The target is the glycine cleavage H-protein from Aerococcaceae.

Target sequence: MKKGLSTMKRYGNQLWVQVVGPDRYRIGMTDQLQCDAGDISYANIAPLGALDVDDTLVNLEASKAAIEVASPLKGQVVARNEAAETNPGLLDSKNPSDHWLIELSQVDTQAFEALAEEE

Starting binder sequence: NETKVQRKYRRSREWISILYKIYGRKLKNAKEPKEKKAIRKYSRKVLKKKLKKLKRLKRLIKKEQ

Here is the predicted structure of the unmutated complex.
């Protein structure tokens, strides 16, 4: 499999970011964030629309802490993991298809490329 | 259009409302007095921090106006 920008995750604010299509960036839970939170009982994910750097991407209530996670990128929220708001245990899963949070469009490619290549 | 500070304020208010519901349910479901006491202590600490942040954001919104 060719290792390129579209398959490689980058990291910011304890979140992973991955290109999943033209101008489409999926953002989800890192192992470290899951470890810091513990078992997640509630999640409130950013609404559709404008999201700026430092805006709240997700609020978590969990067994170890109540955590507010800021967005590492500016963009437009075009998809949300609605299932995780009704079933927050999905965010405890190690499967990225379960613990993703949002997808952004209108992201500055240079801002994405400036994110850390390793957790 | 909503400013960045107004957006943060709205999101913070929304989350505080959710937290009240969460902690209310936890208190209703707790059976032991020790468990209820722990929930009250923890929830008061969390809510105090969030309400302080909300008050700060409200002041910033007034400065924008």

All structures, and the effect of every substitution, come from computational prediction rather than measurement.

## Mutant 1: E35T+Y42R

E35T+Y42R, in the binder's second helix, is predicted to bind better than the starting sequence. The old tyrosine hydrogen-bonds to target E61. Arginine makes that a salt bridge, hydrogen-bonds to the backbone of target A62 and A65, and rests against A65. Position 35 has no stable contact before or after, so R42 is the likelier contributor. Both substitutions enter the parent sequence, the best design so far, on which the next mutant is built.

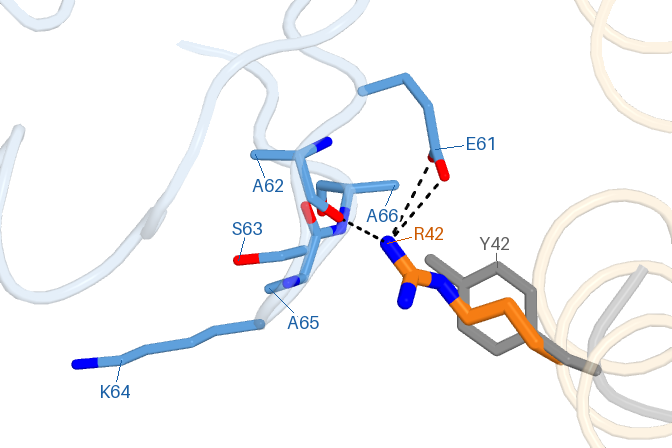
Y42R beside target E61, A62 and A65, with the old side chain gray, the new one orange and target residues blue. Here and below, any dashes link polar atoms that lie close in one sampled model; the text counts only contacts that most of the models share.

## Mutant 2: W15S+I22V+K50Y+K53Y

With W15S+I22V+K50Y+K53Y, the modelled interface deteriorates sharply. In the parent sequence, W15 of the first helix lies across target Y42, N44, N59, L60 and E61, with I22 alongside, while K50 and K53 of the second helix pair with target E68. The mutant cannot be placed reliably. Losing the broad indole ring or the positive charges could each explain that.

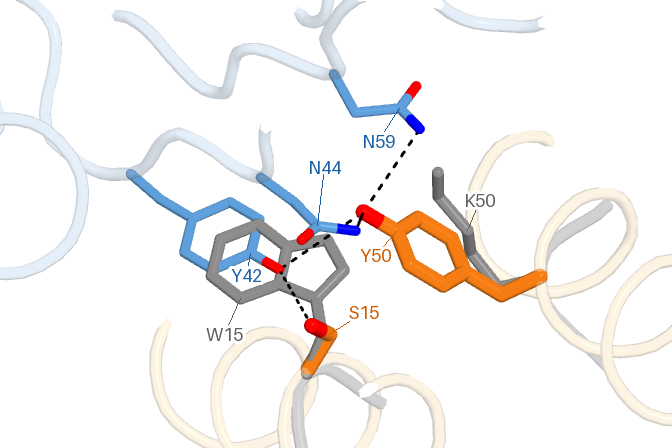
W15S and K50Y near target Y42, N44 and N59, with the old binder overlaid on the new pose.

## Mutant 3: W15N+L19H

W15N+L19H is a far poorer predicted binder, with no dependable docking geometry. Binder L19 only grazes target E61, so I suspect the loss of W15's extensive packing, although the histidine may contribute.

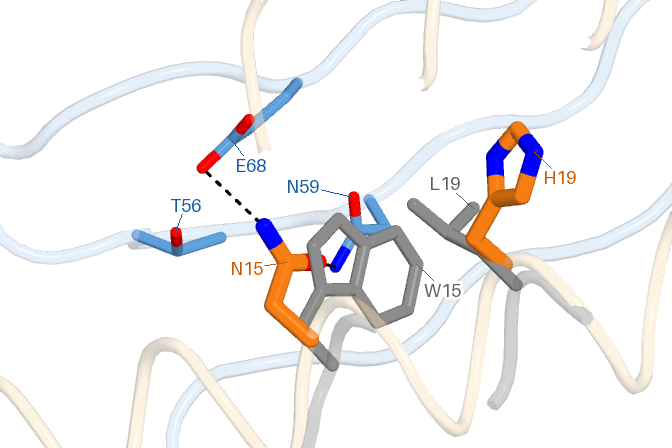
W15N and L19H near target T56, N59 and E68, with the old binder overlaid on the new pose.

## Mutant 4: R44K

R44K ranks about level with the parent sequence and is not kept. Neither side chain at this second-helix position engages the target consistently. Elsewhere, binder K8 gains a salt bridge to target D54, while binder R7 loses one to D52 and R42 loses its hydrogen bond to the A65 backbone, with little net effect.

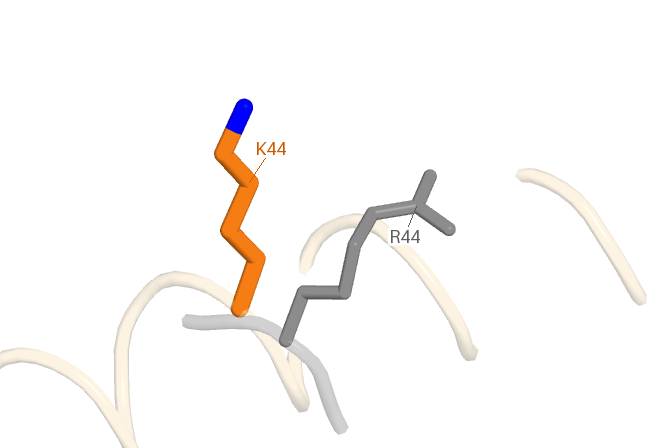
R44K, with no target residue close enough to draw.

## Mutant 5: R11F

R11F is predicted to bind much more tightly. The arginine, in the first helix, hydrogen-bonds to target N44 and T56 and leans on P47 and T56. Phenylalanine gives up those bonds and settles against N44, I45, A46, P47 and T56. This uncharged patch probably suits a nonpolar ring better than a charge that is costly to remove from water. Nearby, binder R7 trades its salt bridges for packing against target P47 and G49. F11 joins the parent sequence.

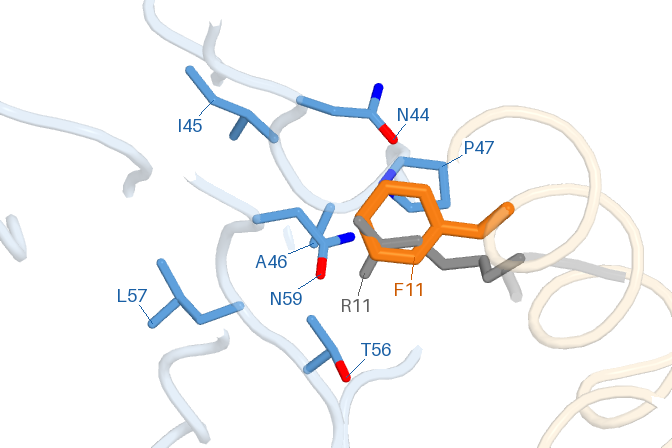
R11F against target N44, I45, A46, P47 and T56.

## Mutant 6: F11H+K53H

F11H+K53H ranks far lower. Binder H11 covers the same patch as phenylalanine and even adds hydrogen bonds to target N44 and I45, while H53 loses the lysine's hydrogen bond to target T56 and salt bridge to E68. Either the more polar ring or the missing lysine could be responsible, and the added hydrogen bonds evidently do not compensate.

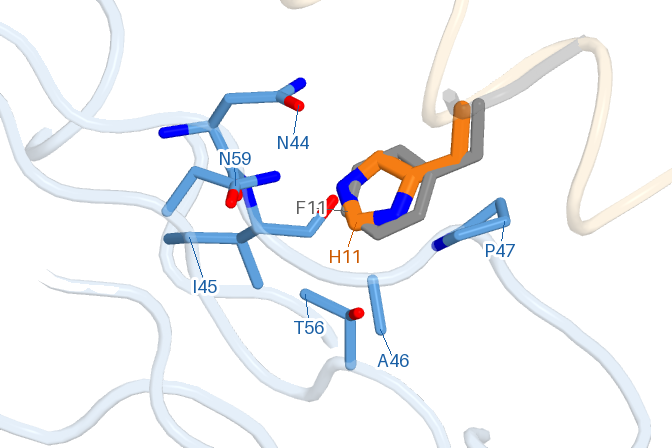
F11H against target N44, I45, A46, P47 and T56.

## Mutant 7: I22G+R25E+A30S+P33K

The modelled interface improves with I22G+R25E+A30S+P33K. Binder I22, late in the first helix, rests on target Y42 and E61; glycine instead hydrogen-bonds to that tyrosine through its backbone, and E25 now brushes it. Positions 30, in the loop, and 33, in the second helix, remain without stable contacts. Binder W15 gains packing against target A43, and L19 against E61, so removing the isoleucine may let the helix sit closer. No substitution is tested alone, and all four pass into the parent sequence.

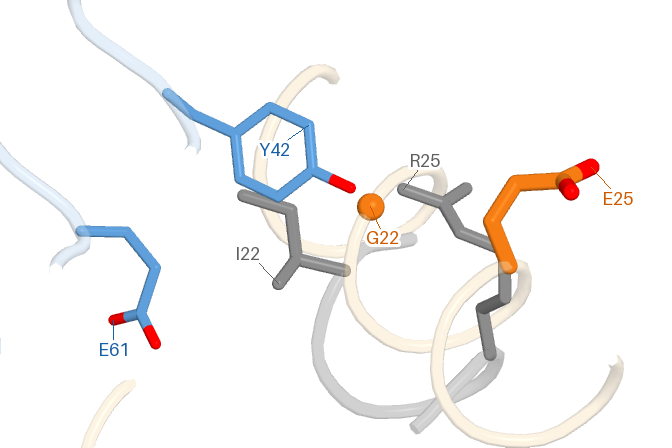
I22G and R25E beside target Y42 and E61.

## Mutant 8: K8R+F11M+E14K+K53Q

K8R+F11M+E14K+K53Q is predicted to bind much worse, and its placement is uncertain. Arginine preserves the charge that binder K8 offers target D55, and binder E14 hardly meets target N44. That leaves the loss of the F11 ring and of K53's charge opposite target E68 as the more plausible causes.

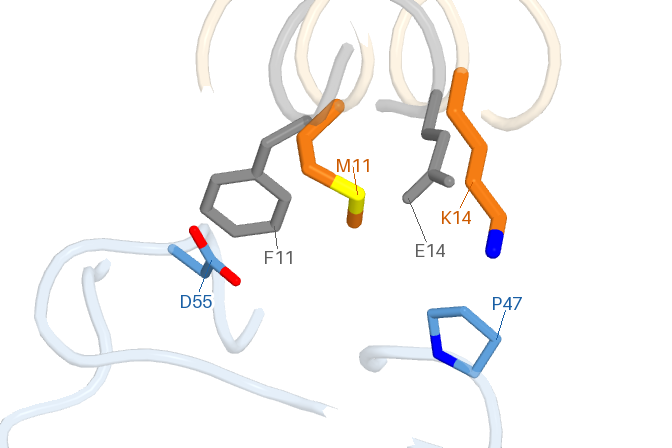
F11M and E14K near target P47 and D55, with the old binder overlaid on the new pose.

## Mutant 9: R42M

R42M alone makes a far poorer predicted binder. Methionine is long and flexible, but it can neither pair with target E61 nor donate hydrogen bonds to the A62 and A65 backbone, and it finds no lasting contact. The bond from binder G22 to target Y42 also disappears. This argues that the arginine's charged, hydrogen-bonding tip is what matters.

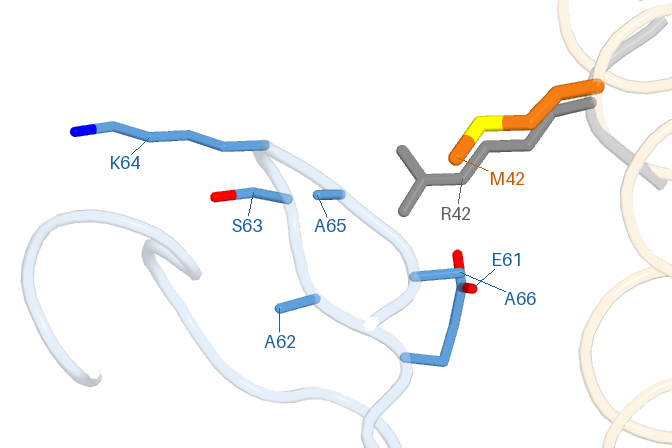
R42M beside target residues E61 through A66.

## Mutant 10: R7L+F11R+I16V+K50V

R7L+F11R+I16V+K50V ranks lower than the parent sequence. The restored R11 hydrogen-bonds to the target T56 backbone but lacks the ring's packing against N44 and I45, consistent with mutant 5. Binder L7 also lets go of target P47, and V50 cannot keep the salt bridge to target E68. Position 16 stays out of the interface, but the other losses cannot be separated.

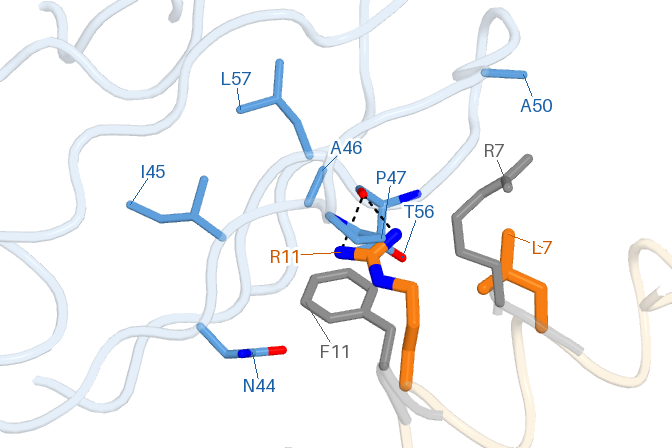
F11R and R7L near target N44, I45, P47 and T56.

## Mutant 11: R42L+K50R

R42L+K50R is predicted to bind far more weakly. Binder R50 keeps the salt bridge to target E68 and adds a hydrogen bond to N59, which looks harmless. L42, like the earlier methionine, loses its hold on target E61, A62 and A65, and is the probable cause.

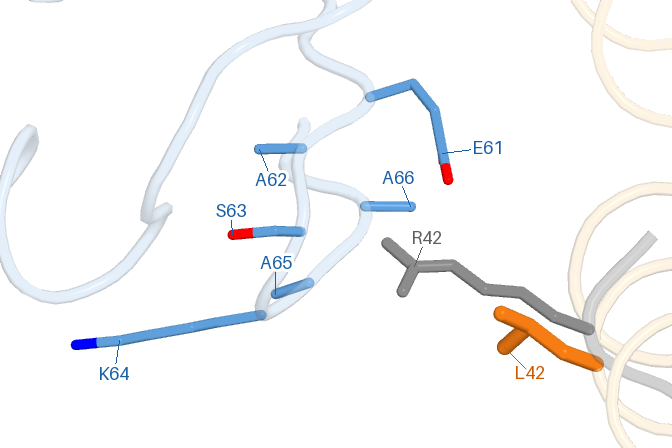
R42L beside target residues E61 through A66.

## Mutant 12: W15K

On making W15K, the modelled interface deteriorates severely, leaving no trustworthy pose. The tryptophan spans target strand segments Y42 to N44 and N59 to E61. Lysine could in principle pair with E61, but a thin, charged chain apparently cannot replace that flat packing surface. This isolates the importance of position 15 suspected in mutants 2 and 3.

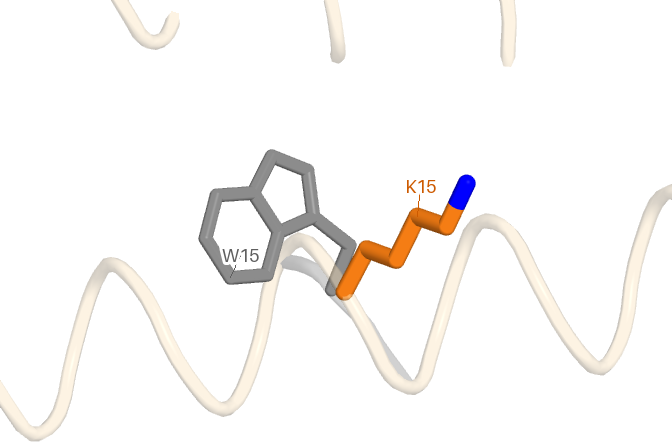
W15K, with the old binder overlaid on the new pose and no target residue close enough to draw.

## Mutant 13: R10M+F11W+R42E+K53R

R10M+F11W+R42E+K53R ranks far lower and cannot be docked with confidence. Binder R10 is peripheral and K53R keeps its charge, whereas R42E puts an acid where the arginine paired with target E61. Repulsion is a reasonable guess, so this says little about whether tryptophan fits at binder position 11.

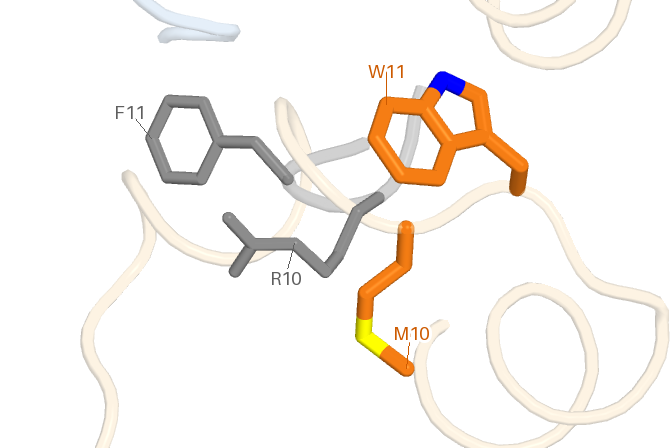
F11W and R10M, with the old binder overlaid on the new pose and no target residue within drawing range.

## Mutant 14: K8R+F11L+W15Y+R42H

K8R+F11L+W15Y+R42H is a much poorer predicted binder. The substitutions look conservative, but they shrink the binder's main packing side chains at 11 and 15 and swap R42 for a shorter, mostly neutral partner for target E61. Without a reliable pose, I cannot apportion the effect.

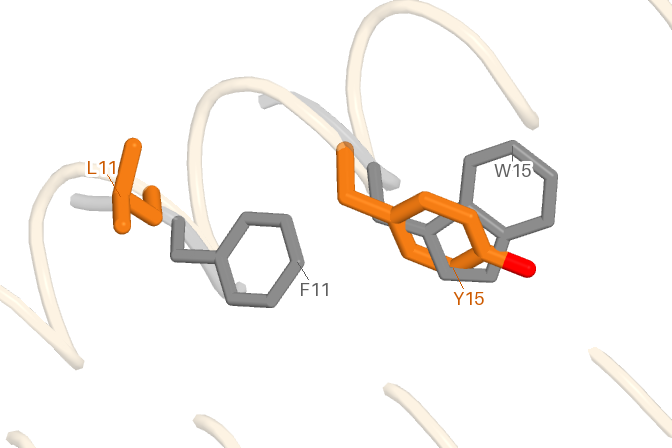
W15Y and F11L, with the old binder overlaid on the new pose and no target residue near enough to show.

## Mutant 15: K26G

K26G is predicted to bind much more weakly. The lysine, near the end of the first helix, hydrogen-bonds to target S41 and forms a salt bridge with E61; glycine merely skims target Y42. Unlike at position 22, glycine here gains no backbone bond in exchange, so the lost polar contacts probably explain the drop.

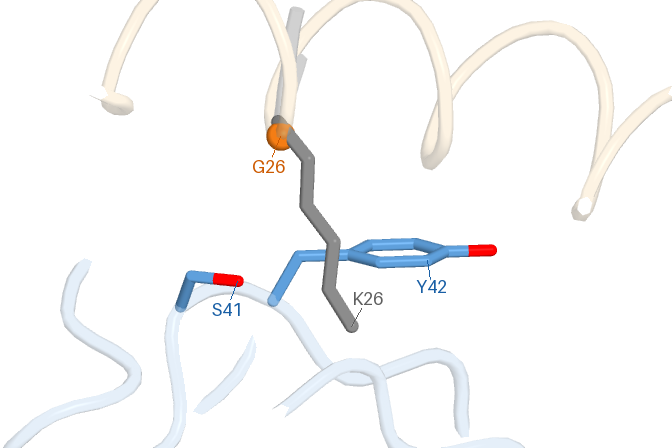
K26G near target S41 and Y42, with the old binder overlaid on the new pose.

## Mutant 16: K4T+R7A+E14D+Y23V

The modelled interface deteriorates greatly with K4T+R7A+E14D+Y23V. In the parent sequence, K4 pairs with target D52 and D55, R7 lies on P47, and Y23 hydrogen-bonds to E61, while E14 is marginal. The new contacts are uncertain, but stripping interactions from both ends of the first helix may be too much at once.

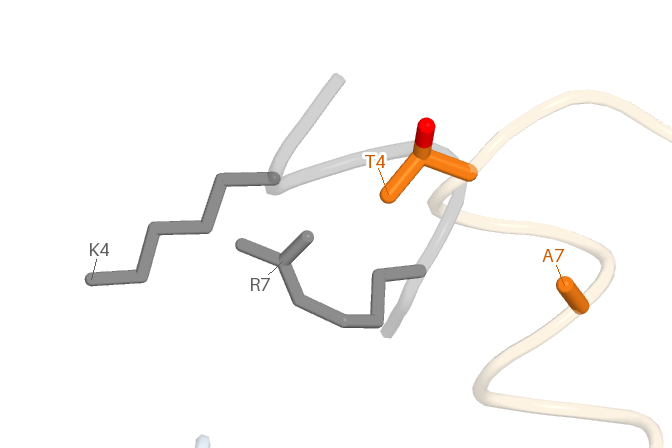
R7A and K4T, with the old binder overlaid on the new pose and no target residue close enough to draw.

## Mutant 17: K4R+R10Y+K26N+K53N

K4R+R10Y+K26N+K53N is predicted to bind far worse and has no well-defined pose. The short, neutral asparagines cannot reproduce the salt bridges from binder K26 to target E61 and from K53 to E68. That fits the K26G result, though the substitutions at 4 and 10 may also matter.

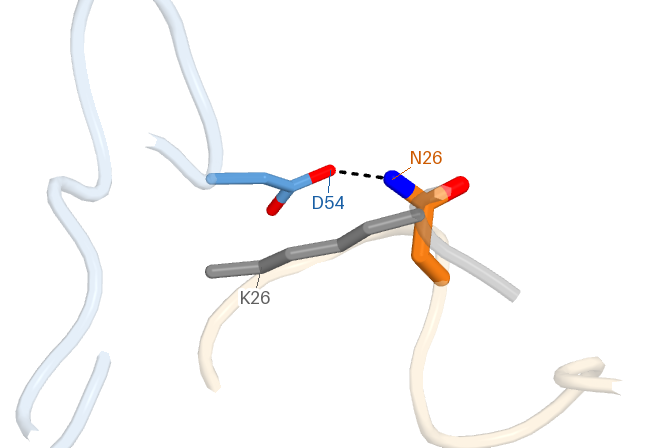
K26N near target D54, with the old binder overlaid on the new pose.

## Mutant 18: R7K+L54A

R7K+L54A leaves predicted binding essentially unchanged and is not kept. Binder K7 still lies on target P47 and adds hydrogen bonds to the backbone of L48 and A50, while binder position 54 has no stable contact either way. The contacts do not explain why the added bonds bring no gain.

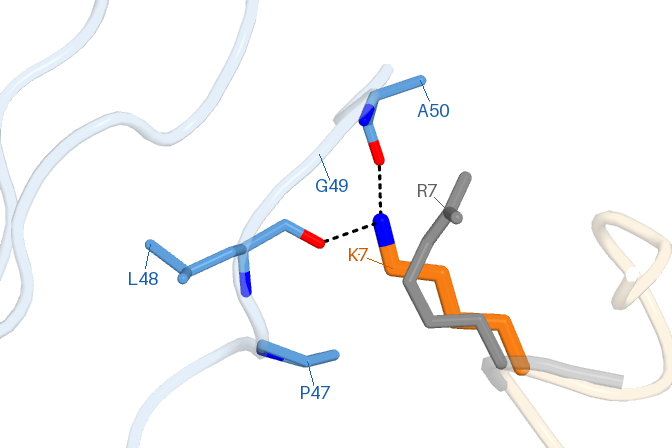
R7K beside target P47, L48, G49 and A50.

## The final design

The best design is mutant 7, which carries R11F+I22G+R25E+A30S+P33K+E35T+Y42R relative to the start. It ranks far higher than the starting binder, and its interface is predicted with confidence.

Final binder sequence: NETKVQRKYRFSREWISILYKGYGEKLKNSKEKKTKKAIRKRSRKVLKKKLKKLKRLKRLIKKEQ

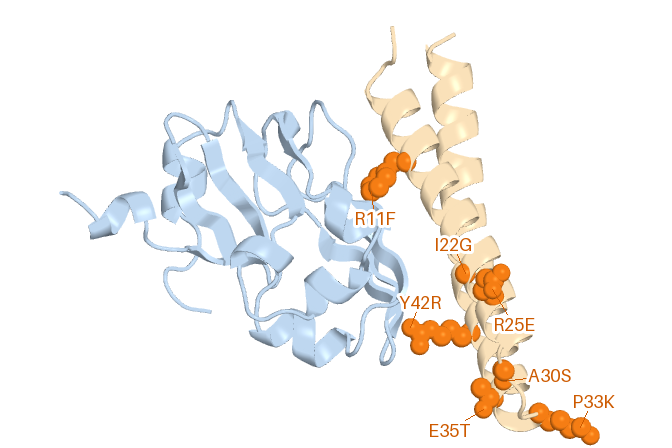
The whole final complex, with the target pale blue, the binder pale orange and side chains that differ from the start as orange spheres.

## What this target wants

The predictions favor two aromatic anchors on the binder's first helix: phenylalanine at 11, against target N44 to P47 and T56, and tryptophan at 15, across the strands bearing target Y42 and E61. They also favor long, positive side chains around target E61, namely binder K26, which also reaches S41, and R42, which also bonds to the A62 and A65 backbone. Single substitutions support each of these four positions.

Less certainly, since the evidence comes from combined substitutions, they favor glycine at binder 22 next to target Y42, tyrosine at 23 against E61, and basic residues at 4 and 8 facing target D52 and D55 and at 50 and 53 facing E68.

The changes to avoid, on these predictions, are a charged or polar residue at binder 11, a smaller or charged one at 15, an aliphatic or acidic one at 42, and removal of the lysine at 26. Extra hydrogen bonds alone are a poor guide: the higher-ranking designs combine broad aromatic packing with positive charges opposite the target's acids.